The binding site on this bacterial lysine–tRNA ligase offers few nonpolar footholds among many charged side chains, most of them acidic. A helical minibinder must cover those footholds while accommodating the charges around them. All structures and effects on binding described here come from computation, not experiment.

Target sequence: MTPSLDTLRIRSAVFRAVREFFYARDFTEVETPVRIHAPALETHIDAPPSGTAWLRASPELHMKRLLVDGGTRIFQIGPCFRSGECGRRHNPEFTMLEWYRTDADYTDILADTEALVARVFDTVTGNTVITYGGQRIDLTPPWPRLTVRDAYRRWAQWDPVKDWDANRFDVDMVERIEPALPRDTPCVLIDYPAPAASLARLNDGDPRVAERWEVYIGGLELGNAYSELCDPTAQRERFLQAADERLALGKSVYPLDEAFLRALERGMPPCGGIALGMDRLVMLACDAADIAAIRPFCERPGALL

Starting binder, 66 residues: EYYGGLRDMLRYVKNNKLSREEAEELKEYAERYYDIAKKANLSPELKSRTMHVLKVIIGYLEEQLA

Predicted starting complex, target first:
Amino acid sequence: MTPSLDTLRIRSAVFRAVREFFYARDFTEVETPVRIHAPALETHIDAPPSGTAWLRASPELHMKRLLVDGGTRIFQIGPCFRSGECGRRHNPEFTMLEWYRTDADYTDILADTEALVARVFDTVTGNTVITYGGQRIDLTPPWPRLTVRDAYRRWAQWDPVKDWDANRFDVDMVERIEPALPRDTPCVLIDYPAPAASLARLNDGDPRVAERWEVYIGGLELGNAYSELCDPTAQRERFLQAADERLALGKSVYPLDEAFLRALERGMPPCGGIALGMDRLVMLACDAADIAAIRPFCERPGALL
Amino acid sequence: EYYGGLRDMLRYVKNNKLSREEAEELKEYAERYYDIAKKANLSPELKSRTMHVLKVIIGYLEEQLA
Repeated sequence: MTPSLDTLRIRSAVFRAVREFFYARDFTEVETPVRIHAPALETHIDAPPSGTAWLRASPELHMKRLLVDGGTRIFQIGPCFRSGECGRRHNPEFTMLEWYRTDADYTDILADTEALVARVFDTVTGNTVITYGGQRIDLTPPWPRLTVRDAYRRWAQWDPVKDWDANRFDVDMVERIEPALPRDTPCVLIDYPAPAASLARLNDGDPRVAERWEVYIGGLELGNAYSELCDPTAQRERFLQAADERLALGKSVYPLDEAFLRALERGMPPCGGIALGMDRLVMLACDAADIAAIRPFCERPGALL
Repeated sequence: EYYGGLRDMLRYVKNNKLSREEAEELKEYAERYYDIAKKANLSPELKSRTMHVLKVIIGYLEEQLA
């Protein structure tokens, strides 16, 4: 499947609208290395090798070093990579939008995201109401927010904040929570249980909860946002644990990113950040169910790229 | 990120009709990963969590291949 010329024009318009949104808000567009020597250590995310280095799964660590060095409002659109054989619904190379701003938390990033998505669709399609997969979706802010705790109590019949159960959390998210989310509006799942904090800091008022959200539009997981973890000790501990787990699973164990950890020791100011799938924005704009419809030359079994 | 690629894989196989060829490839991959996780020196919690997600993934793939 190869995108039509009209689809390529829509993709181009989405990218332009995103850049114009951030330029208008005094963000600096940055470009950090794609080929890196110390990918973030995460147990189940595999960076493809590139000679003696790897291709990044995210620009996160390098962008955070820019915040330590005085950056305040930065964004990047660029290629990211994951090793995998998930066929035509996934592509090993994809386009990520990430932005970070100091003096902000995950709710500030949510407001950014609402404004960005509404502006992009108003610019590209002339409307903040779209049709995706036969479903009318009203993208107009404000978007409903649903805490992870409330979603699990309602649709999975247990409370992961009170009684964490690692065996059931991921399966129930996919089997029970995600199918029950409203489909006629974006839906924000917010305030994840602390064991599922990822790189988010914990809430000051209730440390059983992490300051993290994910947004779903049309059944697509579009973005994942945090109040960012600034503690260098906690960050080192998470990387070392992931390294041990990767070794036990027979996976590549990347070198620890000491330059990043030293940057955190110098002090990263409080900030919020997000990774948002550009290909998924384009899929929504084009009413496309397959990434190959909006991204030229996707990798497929037997394809020559 | 903490949720990793296994949740993404589960979402993919649950929510999509796969070709027989792709379903067979993913099932072989999931079965190998399950065996690796079973033998791995992992914390009991991570081992149980990883094996459980993979077993559910394999179940969906078996349904599609039936």

Each step edits the incumbent, the best binder so far, and is compared with it.

## Step 1: Tyr2 and Leu26

Tyr2 to Phe in the N-terminal loop, with Leu26 to Met in helix 2, leaves computed binding about level. Phe2 settles against target Phe94 and Gly277, where tyrosine had no stable partner. Position 26 loses a faint contact with target Glu85, and binder Tyr33 loses its hydrogen bond to target Lys251. Neither edit is kept.

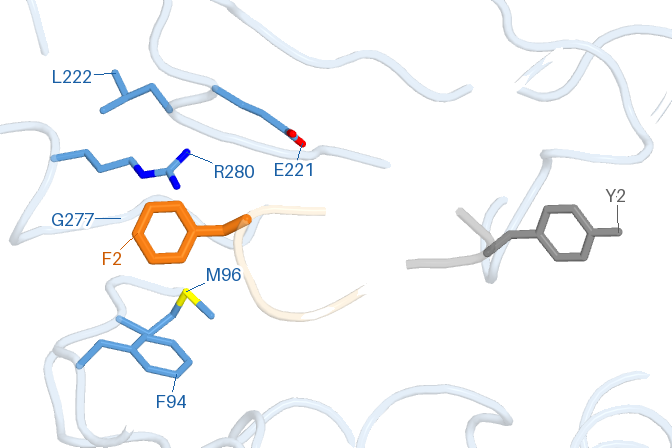
Tyr2 to Phe near target Phe94 and Gly277, with the old binder overlaid on the new pose (old side chain gray, new orange, target blue). Each close-up shows one of several predicted models, with close polar atoms joined by dashes; the discussion ignores those that don't recur across predictions.

## Step 2: Leu26 and Tyr33

With Leu26 to Pro and Tyr33 to Trp, both in helix 2, computed binding goes down. Trp33 lies against target Leu249 and Lys251 but lacks tyrosine's hydrogen bonds to His44 and Lys251. Pro26 has no lasting target contact and may distort the helix. Either edit could be responsible, and both are dropped.

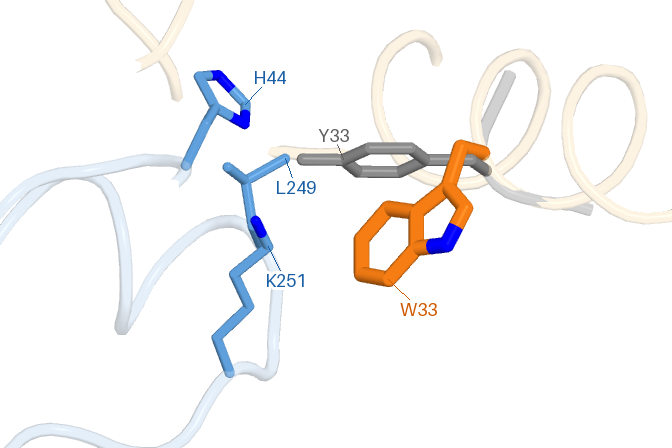
Tyr33 to Trp beside target His44, Leu249 and Lys251.

## Step 3: Tyr2 and Val56

Tyr2 to Lys, with Val56 to Tyr in helix 3, is expected to give a weaker binder. Unlike Tyr2, Lys2 engages the target, forming salt bridges with Glu60 and Glu228 and hydrogen bonds with Tyr100 and Asn224. Tyr56 retains target Val171 and adds Glu175. These gains do not explain the decline, and the incumbent stands.

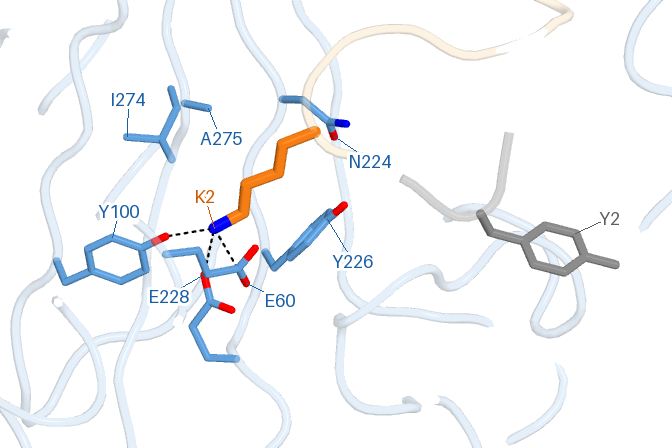
Tyr2 to Lys among target Glu60, Tyr100, Asn224 and Glu228, with the old binder overlaid.

## Step 4: Lys14 and Ile36

Computed binding holds steady after Lys14 to Arg in helix 1 and Ile36 to Val in helix 2. Both conservative replacements keep their target partners, Val174 and Glu175 for position 14 and Leu249 for position 36. Neither is adopted.

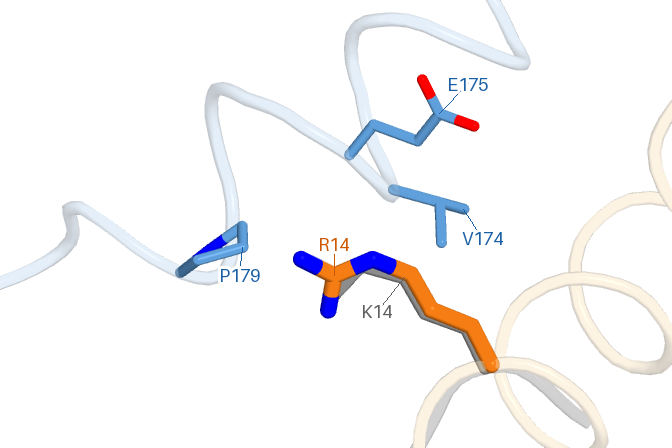
Lys14 to Arg beside target Val174 and Glu175.

## Step 5: Lys14 and His52

Lys14 to Ile, with His52 to Thr in helix 3, makes little difference to computed binding. The shorter side chains only graze their former target partners, Val174 and Glu175 for Ile14 and Asn167 for Thr52, while binder Tyr3 picks up target His44. Close contact at 14 and 52 seems dispensable, but the incumbent stays.

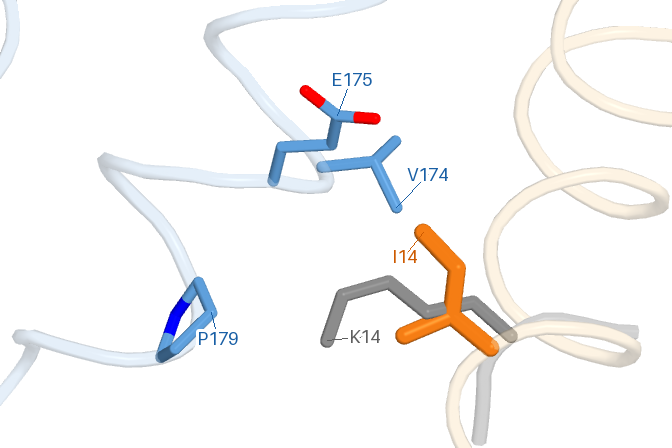
Lys14 to Ile beside target Val174 and Glu175.

## Step 6: Glu1 and Arg49

With Glu1 to Gln at the N-terminus and Arg49 to Gln in helix 3, computed binding goes up. Position 1 trades light contacts around target Glu42 and Tyr226 for others around Met96 and Glu221. Gln49 keeps its contact with target Ala166 and backbone hydrogen bond to Asn167, but gives up the salt bridge to Asp170. Binder Met9 also gains target Cys86. Removing a negative charge near the target's glutamates may help, although neither edit is tested alone. Both carry forward.

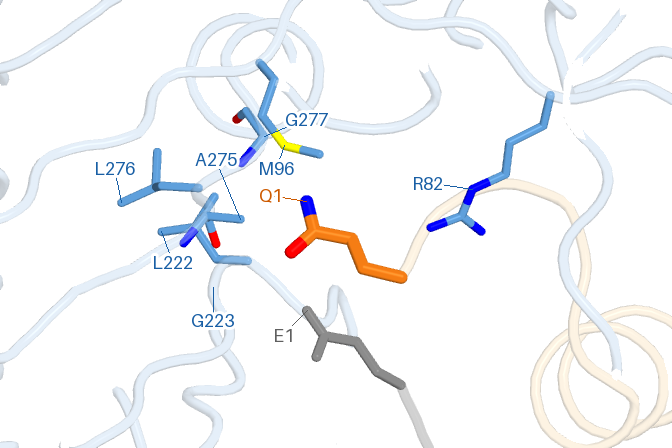
Glu1 to Gln near target Arg82, Met96 and Ala275, with the old binder overlaid.

## Step 7: Gln1 and Thr50

Gln1 to Trp, with Thr50 to Ser in helix 3, sends computed binding down. Trp1 rests on target Ala275 in place of glutamine's scattered light contacts, and Ser50 brushes target His44 as threonine did. Binder Met9 loses target Cys86. The cause is unclear, and the pair is discarded.

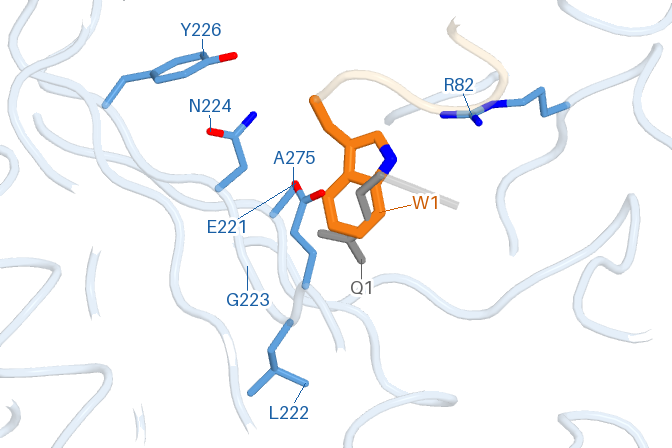
Gln1 to Trp near target Tyr226 and Ala275, with the old binder overlaid.

## Step 8: Ala37

Ala37 to Leu, in helix 2, is expected to make a much weaker binder. Leucine presses on target Leu249, which alanine only skimmed, while binder Tyr3 and Met9 lose target Arg82 and Cys86, respectively. The extra bulk may unsettle the fit elsewhere, so Ala37 stays.

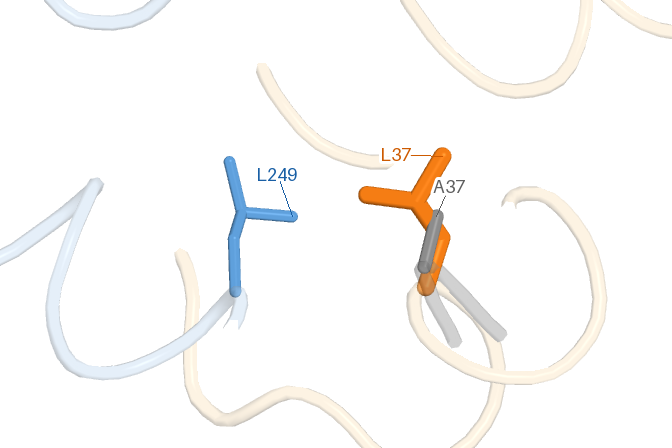
Ala37 to Leu against target Leu249.

## Step 9: Leu6 and Val53

After Leu6 to Ala in helix 1 and Val53 to Tyr in helix 3, computed binding goes down sharply. Position 6 still grazes target His44, and position 53 target Asp170 and Val171. However, the pose shifts, Met9 leaves target Cys86, and Tyr33 loses its hydrogen bond to target His44. Either size change could disturb the helical bundle, and both are rejected.

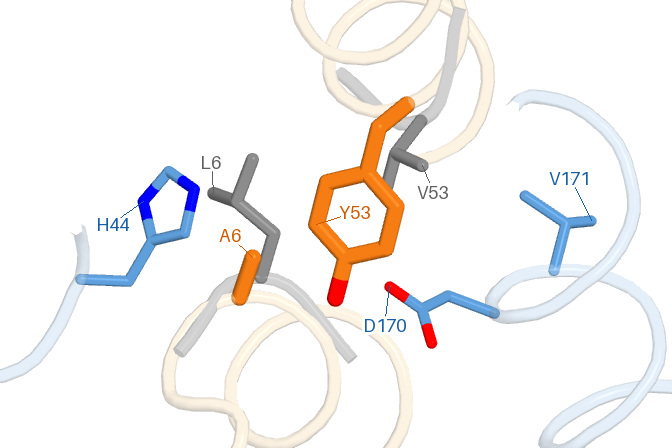
Val53 to Tyr and Leu6 to Ala near target His44, Asp170 and Val171.

## Step 10: Ala40

Ala40 to Gln, in the loop after helix 2, is expected to yield a weaker binder. Both residues touch target Ala248, but binder Leu42 now loses target Glu245, and Tyr3 loses target Arg82. A longer, polar side chain may fit this close approach poorly. Alanine is retained.

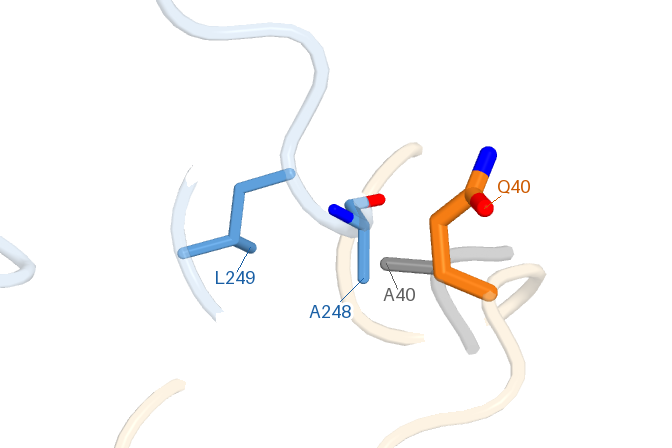
Ala40 to Gln beside target Ala248 and Leu249.

## Step 11: Gln49

Gln49 to Tyr is expected to make a stronger binder. Tyrosine preserves the links to target Ala166 and Asn167, and now both lies against and hydrogen-bonds to Asp170. Binder Leu6 and Thr50 close on target His44, Thr50 with a hydrogen bond, although Tyr3 loses target Arg82. A broad ring with a polar tip appears to suit this surface, and Tyr49 joins the incumbent.

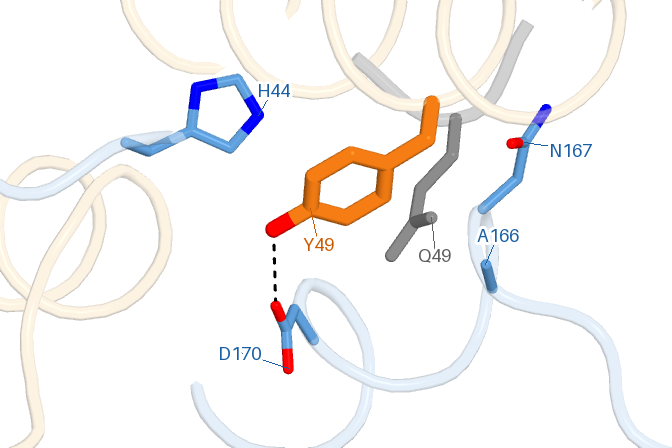
Gln49 to Tyr among target His44, Ala166, Asn167 and Asp170.

## Step 12: Tyr12 and Leu18

Tyr12 to Phe in helix 1, with Leu18 to Arg in the following loop, leaves computed binding essentially unchanged. Phe12 keeps target His90 and exchanges Arg89 for Cys86, while position 18 loses a marginal contact with Arg89. The tyrosine hydroxyl seems unimportant here. Neither edit is kept.

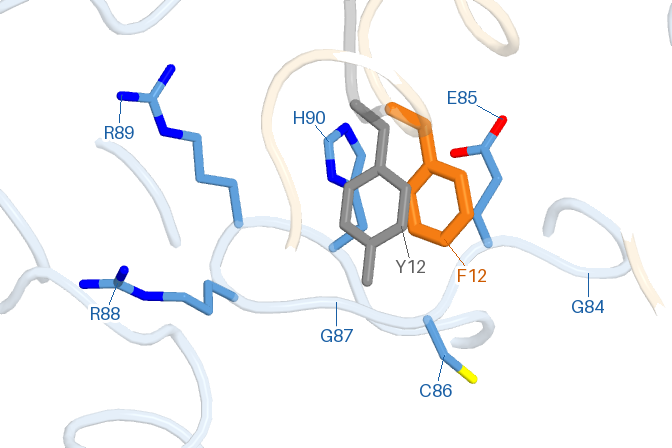
Tyr12 to Phe beside target Cys86, Arg89 and His90.

## Step 13: Tyr12 and Arg32

Computed binding stays about the same with Tyr12 to Trp and, in helix 2, Arg32 to Asn. Trp12 holds target His90 but not Arg89, and position 32 has no persistent partner before or after. This target loop apparently accepts several large aromatic rings. The incumbent remains.

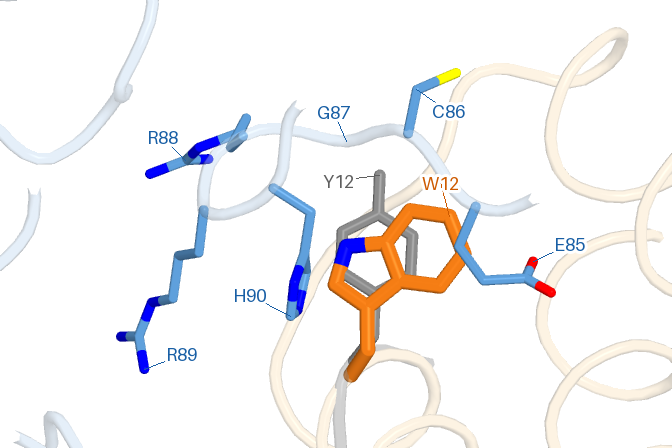
Tyr12 to Trp beside target Arg89 and His90.

## Step 14: Arg11 and Tyr12

Arg11 to Tyr and Tyr12 to His, both in helix 1, bring computed binding down. Tyr11 replaces salt bridges to target Glu178 and Glu221 with hydrogen bonds to Arg89 and the Gly219 backbone. His12 moves from target Arg89 and His90 to Cys86 and Gly87, and binder Arg7 swaps target Asp170 for Glu221. Losing a positive charge among these acids is a plausible, though unisolated, cause. Both edits are dropped.

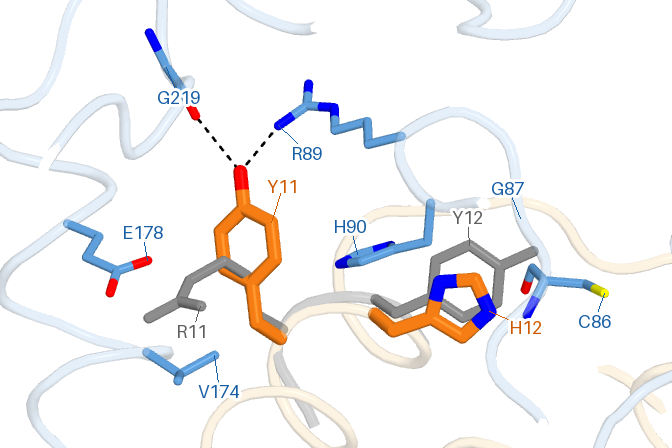
Arg11 to Tyr and Tyr12 to His near target Cys86, Arg89, Glu178 and Gly219.

## Step 15: Tyr49

Tyr49 to His is expected to produce a weaker binder. Histidine keeps the contact with target Ala166 and the hydrogen bonds to Asn167 and Asp170, but its smaller ring no longer lies against Asp170. This suggests that tyrosine's surface coverage matters beyond its hydrogen bonding. Tyr49 stays.

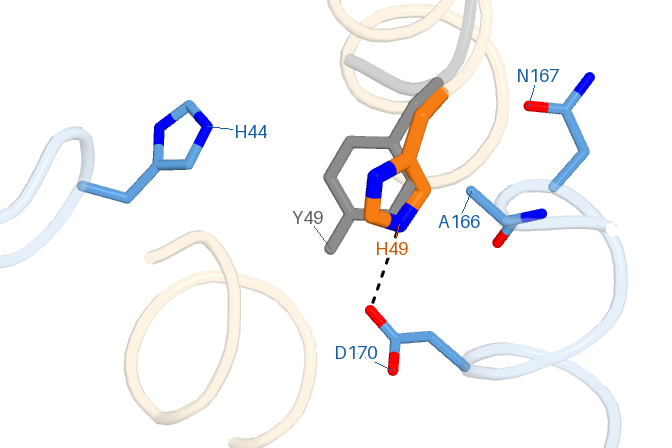
Tyr49 to His beside target Ala166, Asn167 and Asp170.

## Step 16: Tyr29 and Val53

With Tyr29 to Arg in helix 2 and Val53 to Phe, computed binding goes down steeply. Arg29 loses tyrosine's contact with target Glu85, while Phe53 presses on target Asp170 and Val171, where valine only grazed Val171. Binder Arg11 and Lys14 come off target Val174, and Thr50 loses its hydrogen bond to target His44. Together with step 9, this suggests that a ring at 53 is too bulky, although neither step isolates it. The pair is rejected.

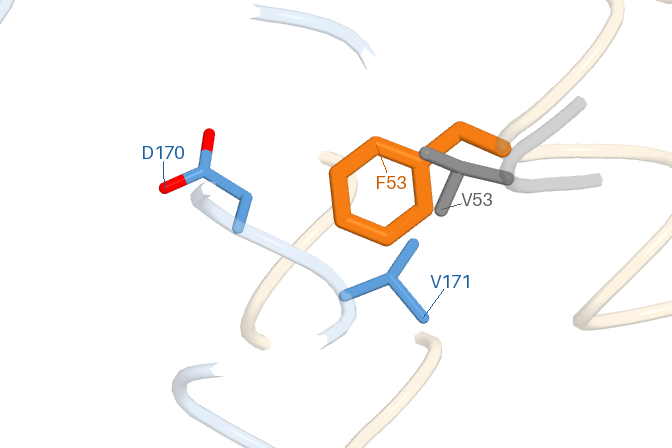
Val53 to Phe against target Asp170 and Val171.

## Step 17: Arg32

Arg32 to Glu has no clear effect on computed binding. Neither side chain holds a lasting target contact, which probably explains why charge reversal is tolerated. Arg32 is retained.

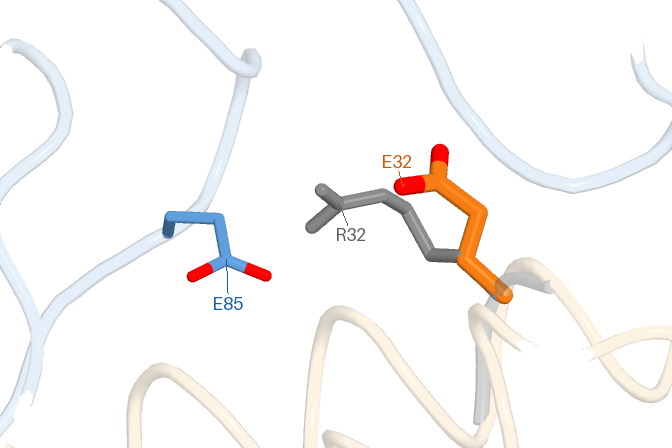
Arg32 to Glu, shown with target Glu85.

## What the predictions favor

The best design is the incumbent from step 11, which differs from the start by Glu1 to Gln and Arg49 to Tyr. It is expected to be a much stronger binder, and its interface is modelled with confidence.

Final binder: QYYGGLRDMLRYVKNNKLSREEAEELKEYAERYYDIAKKANLSPELKSYTMHVLKVIIGYLEEQLA

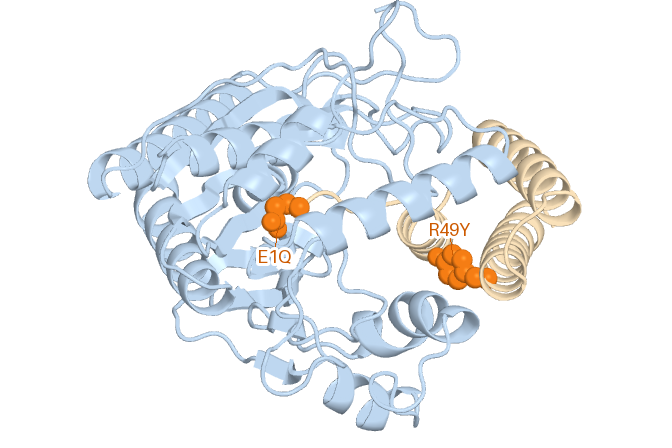
The final complex, with the target pale blue, the binder pale orange and side chains that differ from the start as orange spheres.

The best-supported preference is tyrosine at binder position 49, covering target Ala166 and Asp170 while hydrogen-bonding to Asp170 and, through the backbone, Asn167. Neutral Gln1, which finally hydrogen-bonds to target Glu228, is favored on less direct evidence.

The modelled interface also rests on positive side chains in helix 1, with Arg7 pairing with target Asp170 and Glu214, and Arg11 with Glu178 and Glu221. Binder Tyr33 and Thr50 supply hydrogen bonds to target His44. Nonpolar binder residues cover the footholds: Leu10 and Val56 at target Val171, Leu10 also at Val174, and Ile36 and Leu42 at Leu249. Position 12 accepts any large aromatic tried, and positions 14 and 32 appear tolerant.

The predictions argue against enlarging binder Ala37 or Ala40. More tentatively, they disfavor a ring at 53, proline at 26 and the loss of Arg11 or Tyr33. Added local contact is no guarantee of higher computed binding, especially when contacts elsewhere give way.